# Shaping a minibinder against Cystatin-A1-like

Our target is Cystatin-A1-like, from Metatheria: MMPRGGLSEARPATEEIQKKVDQVKSQFQKKSNVECTEFKAESYKTQVVAGTIDYVKVHIGNNKYIHMKILEPLTHADNELELLDYQCDKTKDDELVYF

Our starting binder has 80 residues: GGLEAEIERILNILRGYVPQHLVDEAEDLLRNGSEEIREAIREIAEAYEEMPEEYQDPKNNEIVMRANLRRLRRLRRRQQ

Modelled complex:
Amino acid sequence: MMPRGGLSEARPATEEIQKKVDQVKSQFQKKSNVECTEFKAESYKTQVVAGTIDYVKVHIGNNKYIHMKILEPLTHADNELELLDYQCDKTKDDELVYF
Amino acid sequence: GGLEAEIERILNILRGYVPQHLVDEAEDLLRNGSEEIREAIREIAEAYEEMPEEYQDPKNNEIVMRANLRRLRRLRRRQQ
């Protein structure tokens, strides 16, 4: 169990992380004007705050990457994920960091 | 102590991490929301309090709190 507020080490994407990324894909497409031929999570870091924030490295095709900041809020009535922010024009080797 | 003491404890915690207008929104939910809403806000406050100082990010704290409060206001409307 990691301490709250700390950013975890990077881990390979799991099926669960891919499901979360897929849930916010439409939010990303609406906010960006980026064409995605693929939308595959490669790795992620997690921060426990008042909820969970996932920072996810996503391959969007043609060796292009984005980083996504996804909120899983602490709520009993609503588990809908929210895309808080993103960074485009990333490479495979760019480290996931706070943003 | 009682409900009032718990509400004051929670609000005092939140004042240390988020802007006052968000503390005010939380107070309204604490006083006029369900027990489920109160439990959620308590958990939020305790999460901020447990976070190590070196990882505190005021911008992040505010964004997360706004998202949580938005969802709790929605919950309150559905419970009415």
């Amino acid at each position: 169990m990691m301490p709250r507020g700390g950013l975890s080490e990077a881990r390979p994407a799991t099926e669960e992380i891919q499901k979360k990324v897929d849930q916010v894909k439409s939010q990303f497409q609406k906010k960006s004007n980026v064409e995605c031929t693929e939308f595959k999570a490669e790795s992620y870091k997690t921060q426990v705050v008042a909820g969970t924030i996932d920072y996810v490295k996503v391959h969007i095709g043609n060796n292009k990457y984005i980083h996504m900041k996804i909120l899983e809020p602490l709520t009993h009535a609503d588990n809908e994920l929210e895309l808080l922010d993103y960074q485009c024009d990333k490479t495979k080797d760019d480290e996931l960091v706070y943003f | 102590g009682g409900l009032e003491a718990e509400i004051e404890r929670i609000l005092n915690i939140l004042r240390g991490y988020v802007p006052q207008h968000l503390v005010d929104e939380a107070e309204d939910l604490l006083r006029n929301g369900s027990e489920e809403i109160r439990e959620a806000i308590r958990e939020i406050a305790e999460a901020y309090e447990e976070m190590p100082e070196e990882y505190q990010d005021p911008k992040n704290n505010e964004i997360v709190m706004r998202a949580n409060l938005r969802r709790l206001r929605r919950l309150r409307r559905r419970q009415q």

Let's begin with the site. The binder's third and fourth helices meet a target loop around V49 and A50, and another running from P73 to L81. Nearby, the target offers hydrophobic I53 and L71, basic K69, and an acidic patch of D78, E80 and E82. The loop between those helices reaches the target's G5 and G6.

All the structures and binding outcomes here are computed rather than measured. Each design is built on, and compared with, the best so far, which we'll call the template.

## Design 1: Y48F

We start in the binder's third helix, where Y48 rests against the target's A50. Y48F removes its hydroxyl, and is predicted to leave the stability of the complex about unchanged. Phenylalanine rests on A50 too, which suggests that the hydroxyl adds little. We keep the starting template.

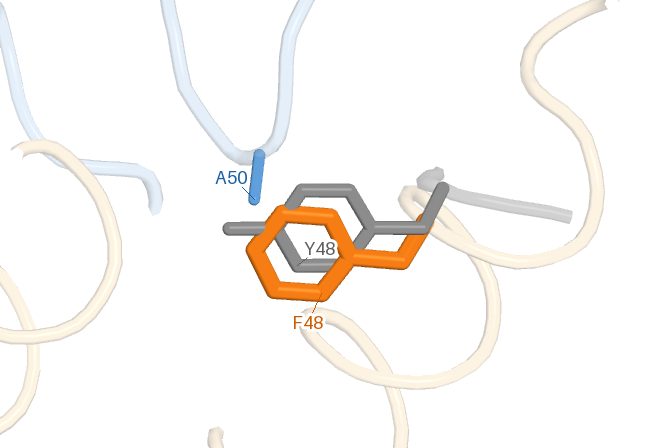
Y48F beside the target's A50, with the old side chain in gray, the new one in orange and the target in blue. Each close-up shows one of several predicted models, with close polar atoms joined by dashes; the discussion ignores those that don't recur across predictions.

## Design 2: N60L and N68D

Now we make two mutations in the fourth helix. N60 hydrogen-bonds to the target's K69, and N68 to the target backbone at A50 and L74. For the N60L and N68D variant, we'd expect binding on par with the template's.

L60 lies against the target's V49 and I53, D68 only grazes the target loops, and the binder's R71 gains a salt bridge to the target's D78. Gains may offset losses, but we can't separate them. Neither mutation is kept.

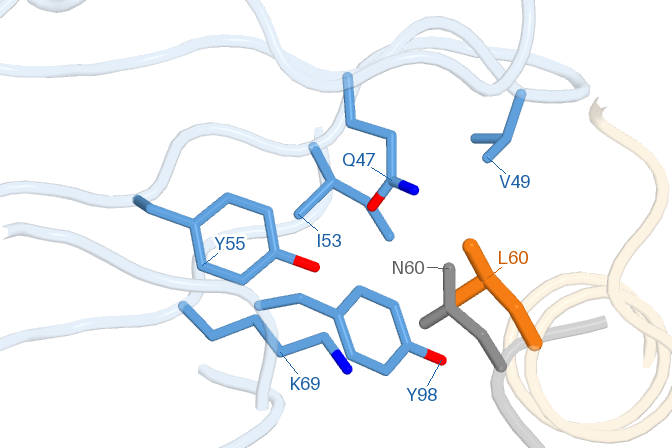
N60L among the target's Q47, V49, I53, Y55, K69 and Y98.

## Design 3: Y55N

In the binder's connecting loop, Y55 lies against the target's G5 and G6. The predicted outcome of Y55N for engagement of the target is a large improvement.

Asparagine hydrogen-bonds to the backbone of the target's V48. A small polar group may suit this stretch of backbone better than a bulky ring does. Y55N goes into the template.

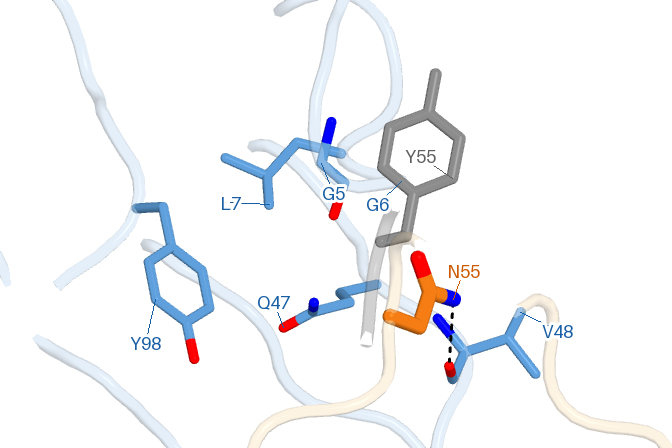
Y55N in the binder, near the target's G5, G6, Q47 and V48.

## Design 4: N55Q

N55Q adds a methylene to the side chain that bonds to the target's V48 backbone. By prediction, this is likely a poorer binder than the template.

Glutamine loses that bond and settles against the target's G5 and G6, as tyrosine did. Since the amide group is the same, length seems to be what matters. We keep N55.

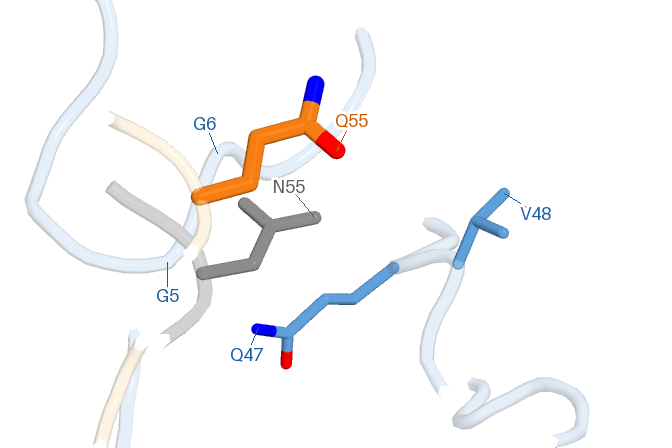
N55Q with the target's G5, G6, Q47 and V48.

## Design 5: V64M

The binder's V64, in the fourth helix, nestles against the target's V49, A50 and L71. In the computed complex, V64M seems unfavorable to binding.

Methionine reaches further, adding the target's G51, T52, E72 and P73. Along the helix, however, R71 loses its salt bridge to the target's E82, and L75 leaves the target's A77. The longer side chain may disturb how the helix sits, and valine stays.

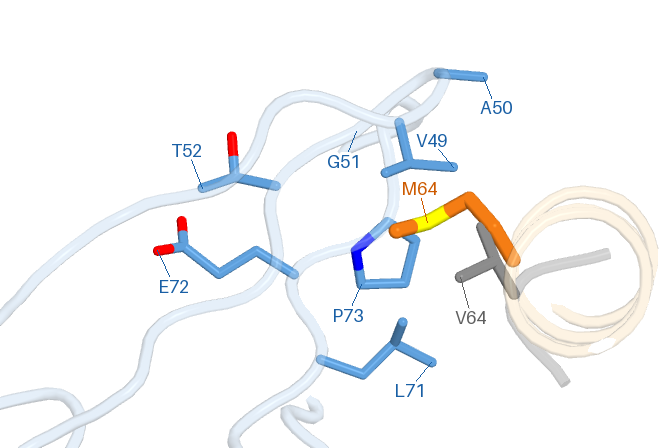
V64M with the target's V49 to T52 and L71 to P73.

## Design 6: N55Q and L72N

Here N55Q comes with L72N. In the template, N55 bonds to the target's V48 backbone, and L72, in the fourth helix, leans on the target's T75. Engineered in together, these mutations are predicted to loosen binding.

Q55 only brushes the target's M2 and V48, and N72 finds no lasting contact. N55Q was already unfavorable alone, so we can't assign a cost to L72N. We keep neither.

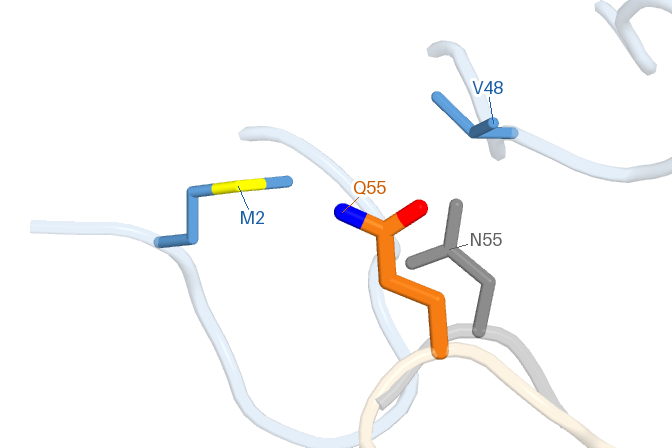
N55Q near the target's M2 and V48, with the old binder overlaid on the new pose.

## Design 7: N60Q

The binder's N60 hydrogen-bonds to the target's K69 and Y98, and also rests against Y98. Lengthening it with N60Q is predicted to stabilize the complex greatly.

Glutamine keeps those contacts, adds a hydrogen bond to the target's Q47, and touches its I53. The extra reach probably lets the amide serve this polar cluster while the carbon chain covers hydrophobic surface. Notice that the same substitution was unfavorable at binder position 55. N60Q joins Y55N in the template.

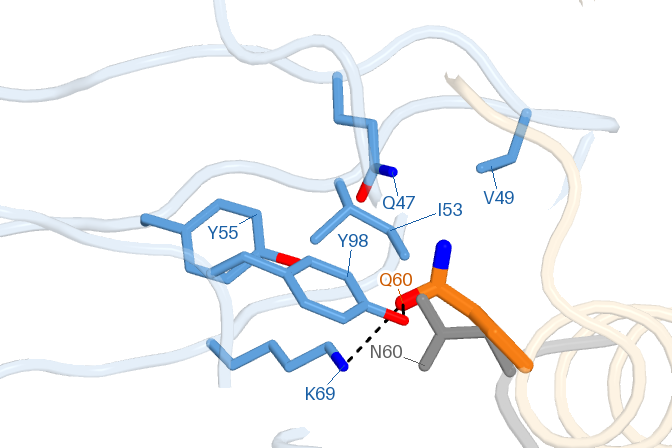
N60Q among the target's Q47, V49, I53, Y55, K69 and Y98.

## Design 8: E39A

E39, in the binder's third helix, has no lasting contact with the target. For the E39A variant, we'd expect binding much like the template's.

Alanine makes no contact either, although the binder's E43 now rests on the target's L74. Position 39 appears to lie outside the interface, and the template stands.

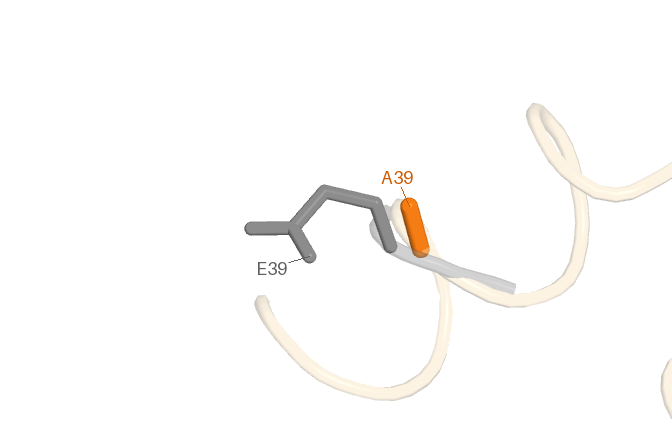
E39A, with no target residue close enough to be shown.

## Design 9: N68L

The binder's N68 now hydrogen-bonds to the target backbone at A50, L74 and T75, and to the T75 side chain, while touching P73. N68L substitutes a nonpolar group of similar size. The computed outcome for engagement is a large loss.

Leucine keeps only the P73 contact, and the binder's V64 comes away from the target's A50 and L71. Leucine probably leaves polar backbone groups covered but without partners. We keep N68.

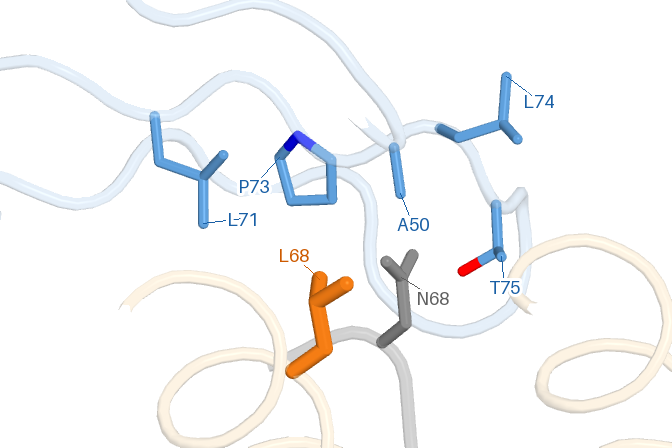
N68L with the target's A50, L71, P73, L74 and T75.

## Design 10: R78W

Near the binder's C-terminus, R78 just skims the target's A77 and D78. With R78W, the binder is predicted to be roughly on par with the template.

Tryptophan finds no stable partner, so this position seems peripheral. The binder's N68 also loses its bond to the target's T75 side chain, at no evident cost. The mutation isn't kept.

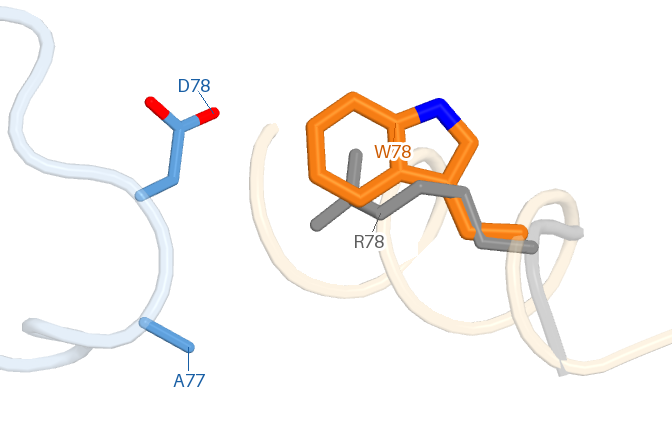
R78W near the target's A77 and D78.

## Design 11: E54N

Back in the binder's loop, E54 touches the target's P3. Placed in the template, E54N appears unfavorable to modelled binding.

Asparagine has no lasting target contact, so losing P3, or the negative charge, may be the cost. The bond from the binder's N68 to the target's T75 side chain also goes, but R78W tolerated that. E54 stays.

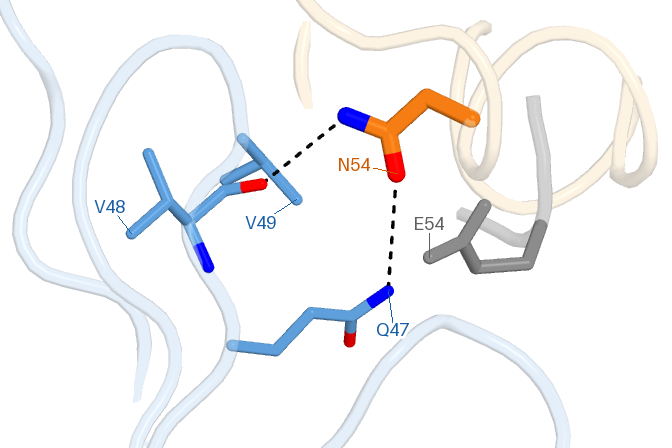
E54N near the target's Q47, V48 and V49, with the old binder overlaid on the new pose.

## Design 12: E43L and E53L

Next, two binder glutamates become leucines. E43, in the third helix, grazes the target's L74, while E53, in the loop, has no regular partner. Together, E43L and E53L are predicted to loosen binding.

L43 meets the target's H76, and L53 stays unengaged. The binder's N68 loses hydrogen bonds to the backbone and side chain of the target's T75, so that loop may sit less well. We can't blame either mutation alone, and we drop both.

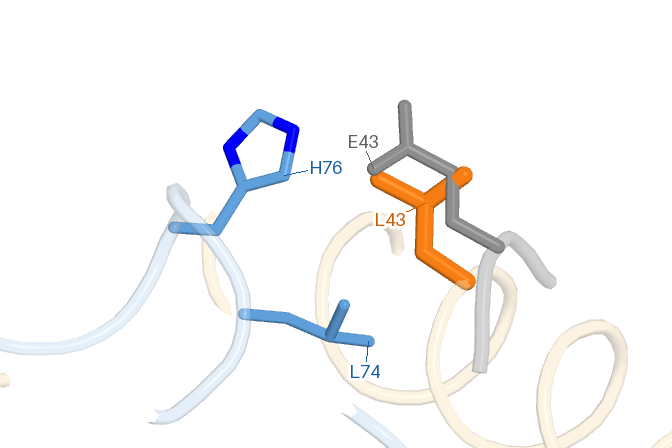
E43L beside the target's L74 and H76.

## Design 13: E43Q

What about removing only the charge from the binder's E43, with its light touch on the target's L74? E43Q is predicted to leave the complex about as stable as before.

Glutamine touches L74 just as lightly, suggesting that this template doesn't depend on the charge. We carry on with E43.

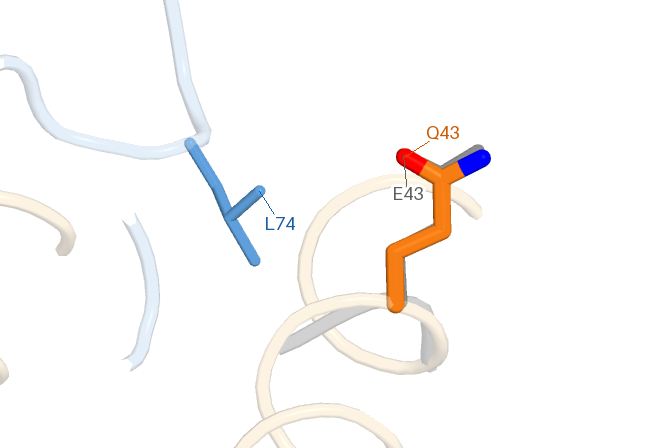
E43Q beside the target's L74.

## Design 14: A47I

A47, in the binder's third helix, sits against the target's A50. For the bulkier A47I variant, we'd expect binding comparable to the template's.

Isoleucine reaches the target's R4 and V49 as well as A50, and the binder's E50 forms a salt bridge with R4. Meanwhile, the binder's Y48 leaves A50, and its N55 loses the bond to the target's V48. The bulk seems to trade some contacts for others, and we keep alanine.

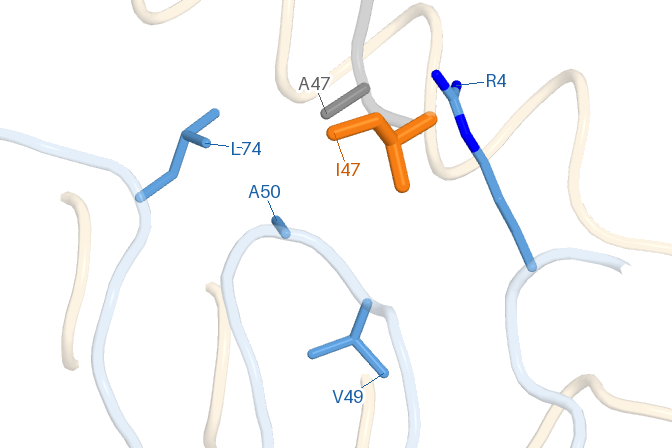
A47I with the target's R4, V49, A50 and L74.

## Design 15: L72H and R74K

In the binder's fourth helix, L72 leans on the target's T75, and R74 forms salt bridges with the target's D78 and E80. The predicted outcome of L72H with R74K is a loss of engagement.

Histidine still touches T75, but the binder's N68 loses hydrogen bonds to that residue. Lysine holds only E80, leaving D78 to the binder's R78. Arginine's broader charged group may span the acidic patch better, though either mutation could be responsible. Neither is kept.

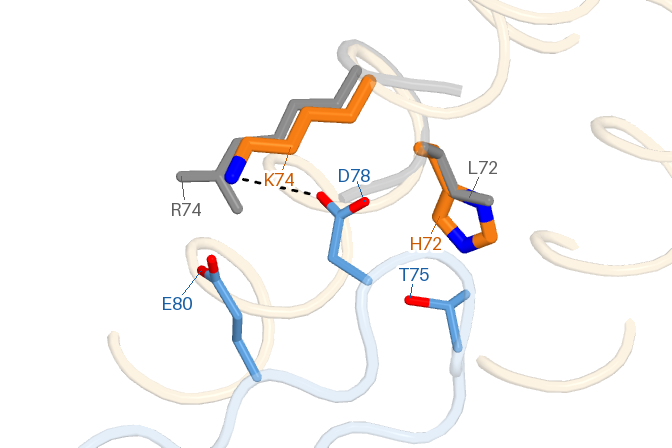
R74K and L72H with the target's T75, D78 and E80.

## Design 16: A67S and N68Y

The binder's A67 only brushes the target's L71, P73 and E82, while its neighbor N68 bonds to the target's A50, L74 and T75. With A67S and N68Y, the prediction is a better binder than the template.

Serine hydrogen-bonds to E82. Tyrosine keeps the backbone bonds to A50 and L74 and lies against A50, P73 and T75. The binder's E43 gains a bond to the target's H76 backbone, while its N55 and Q60 lose bonds to the target's V48 and Y98, respectively. Combining polar bonds with broader packing may explain the gain, but the credit belongs to the pair. We keep both.

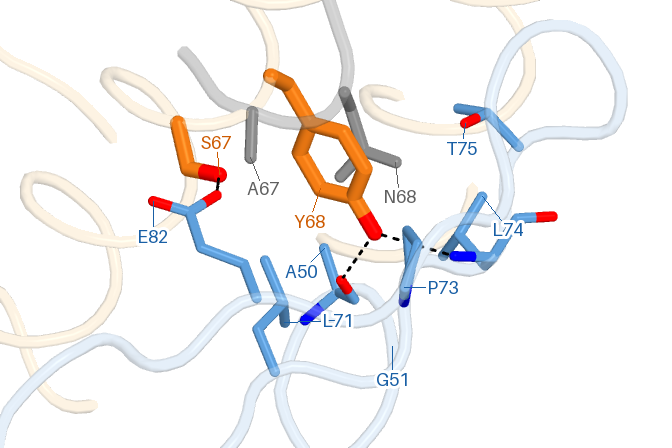
N68Y and A67S with the target's A50, L71, P73, L74, T75 and E82.

## What this target wants

The best design carries Y55N, N60Q, A67S and N68Y. Its interface is modelled with confidence, and it is predicted to bind far better than the starting binder.

Here is its sequence: GGLEAEIERILNILRGYVPQHLVDEAEDLLRNGSEEIREAIREIAEAYEEMPEENQDPKQNEIVMRSYLRRLRRLRRRQQ

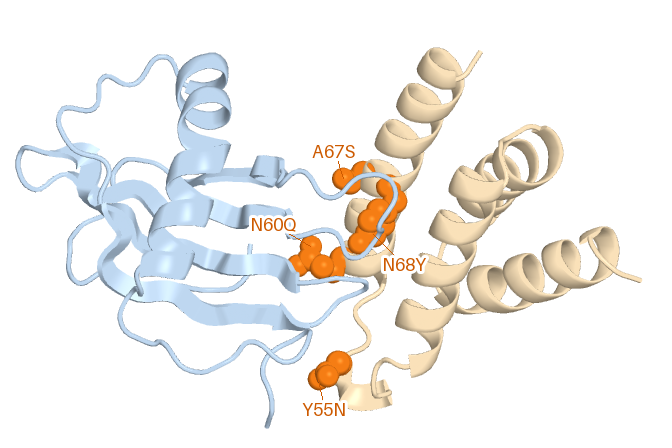
The final complex, with the target in pale blue, the binder in pale orange and the side chains changed from the start as orange spheres.

The predictions favor an interface carried mainly by the binder's fourth helix. At position 60 they favor glutamine, which reaches the target's Q47 and K69 and covers I53. At 68 they favor a side chain that can hydrogen-bond to the target backbone at A50 and L74: asparagine, or better, tyrosine paired with serine at 67. Aspartate was tolerated alongside N60L, so polarity may matter as well as those particular bonds. Compact valine suits position 64, and the binder's R70, R71 and R74 complement the target's acidic patch.

In the binder's loop, the predictions favor glutamate at 54 and asparagine at 55. The final model lacks N55's bond to the target's V48, so small size may be part of that advantage.

They argue against leucine at 68 above all, and against methionine at 64, larger side chains at 55 and asparagine at 54. The pairs E43L with E53L and L72H with R74K are also disfavored, while the mutations tried at 39, 47, 48 and 78 make little difference. Touching more of this target seems to help only when the gain outweighs what the neighboring residues give up.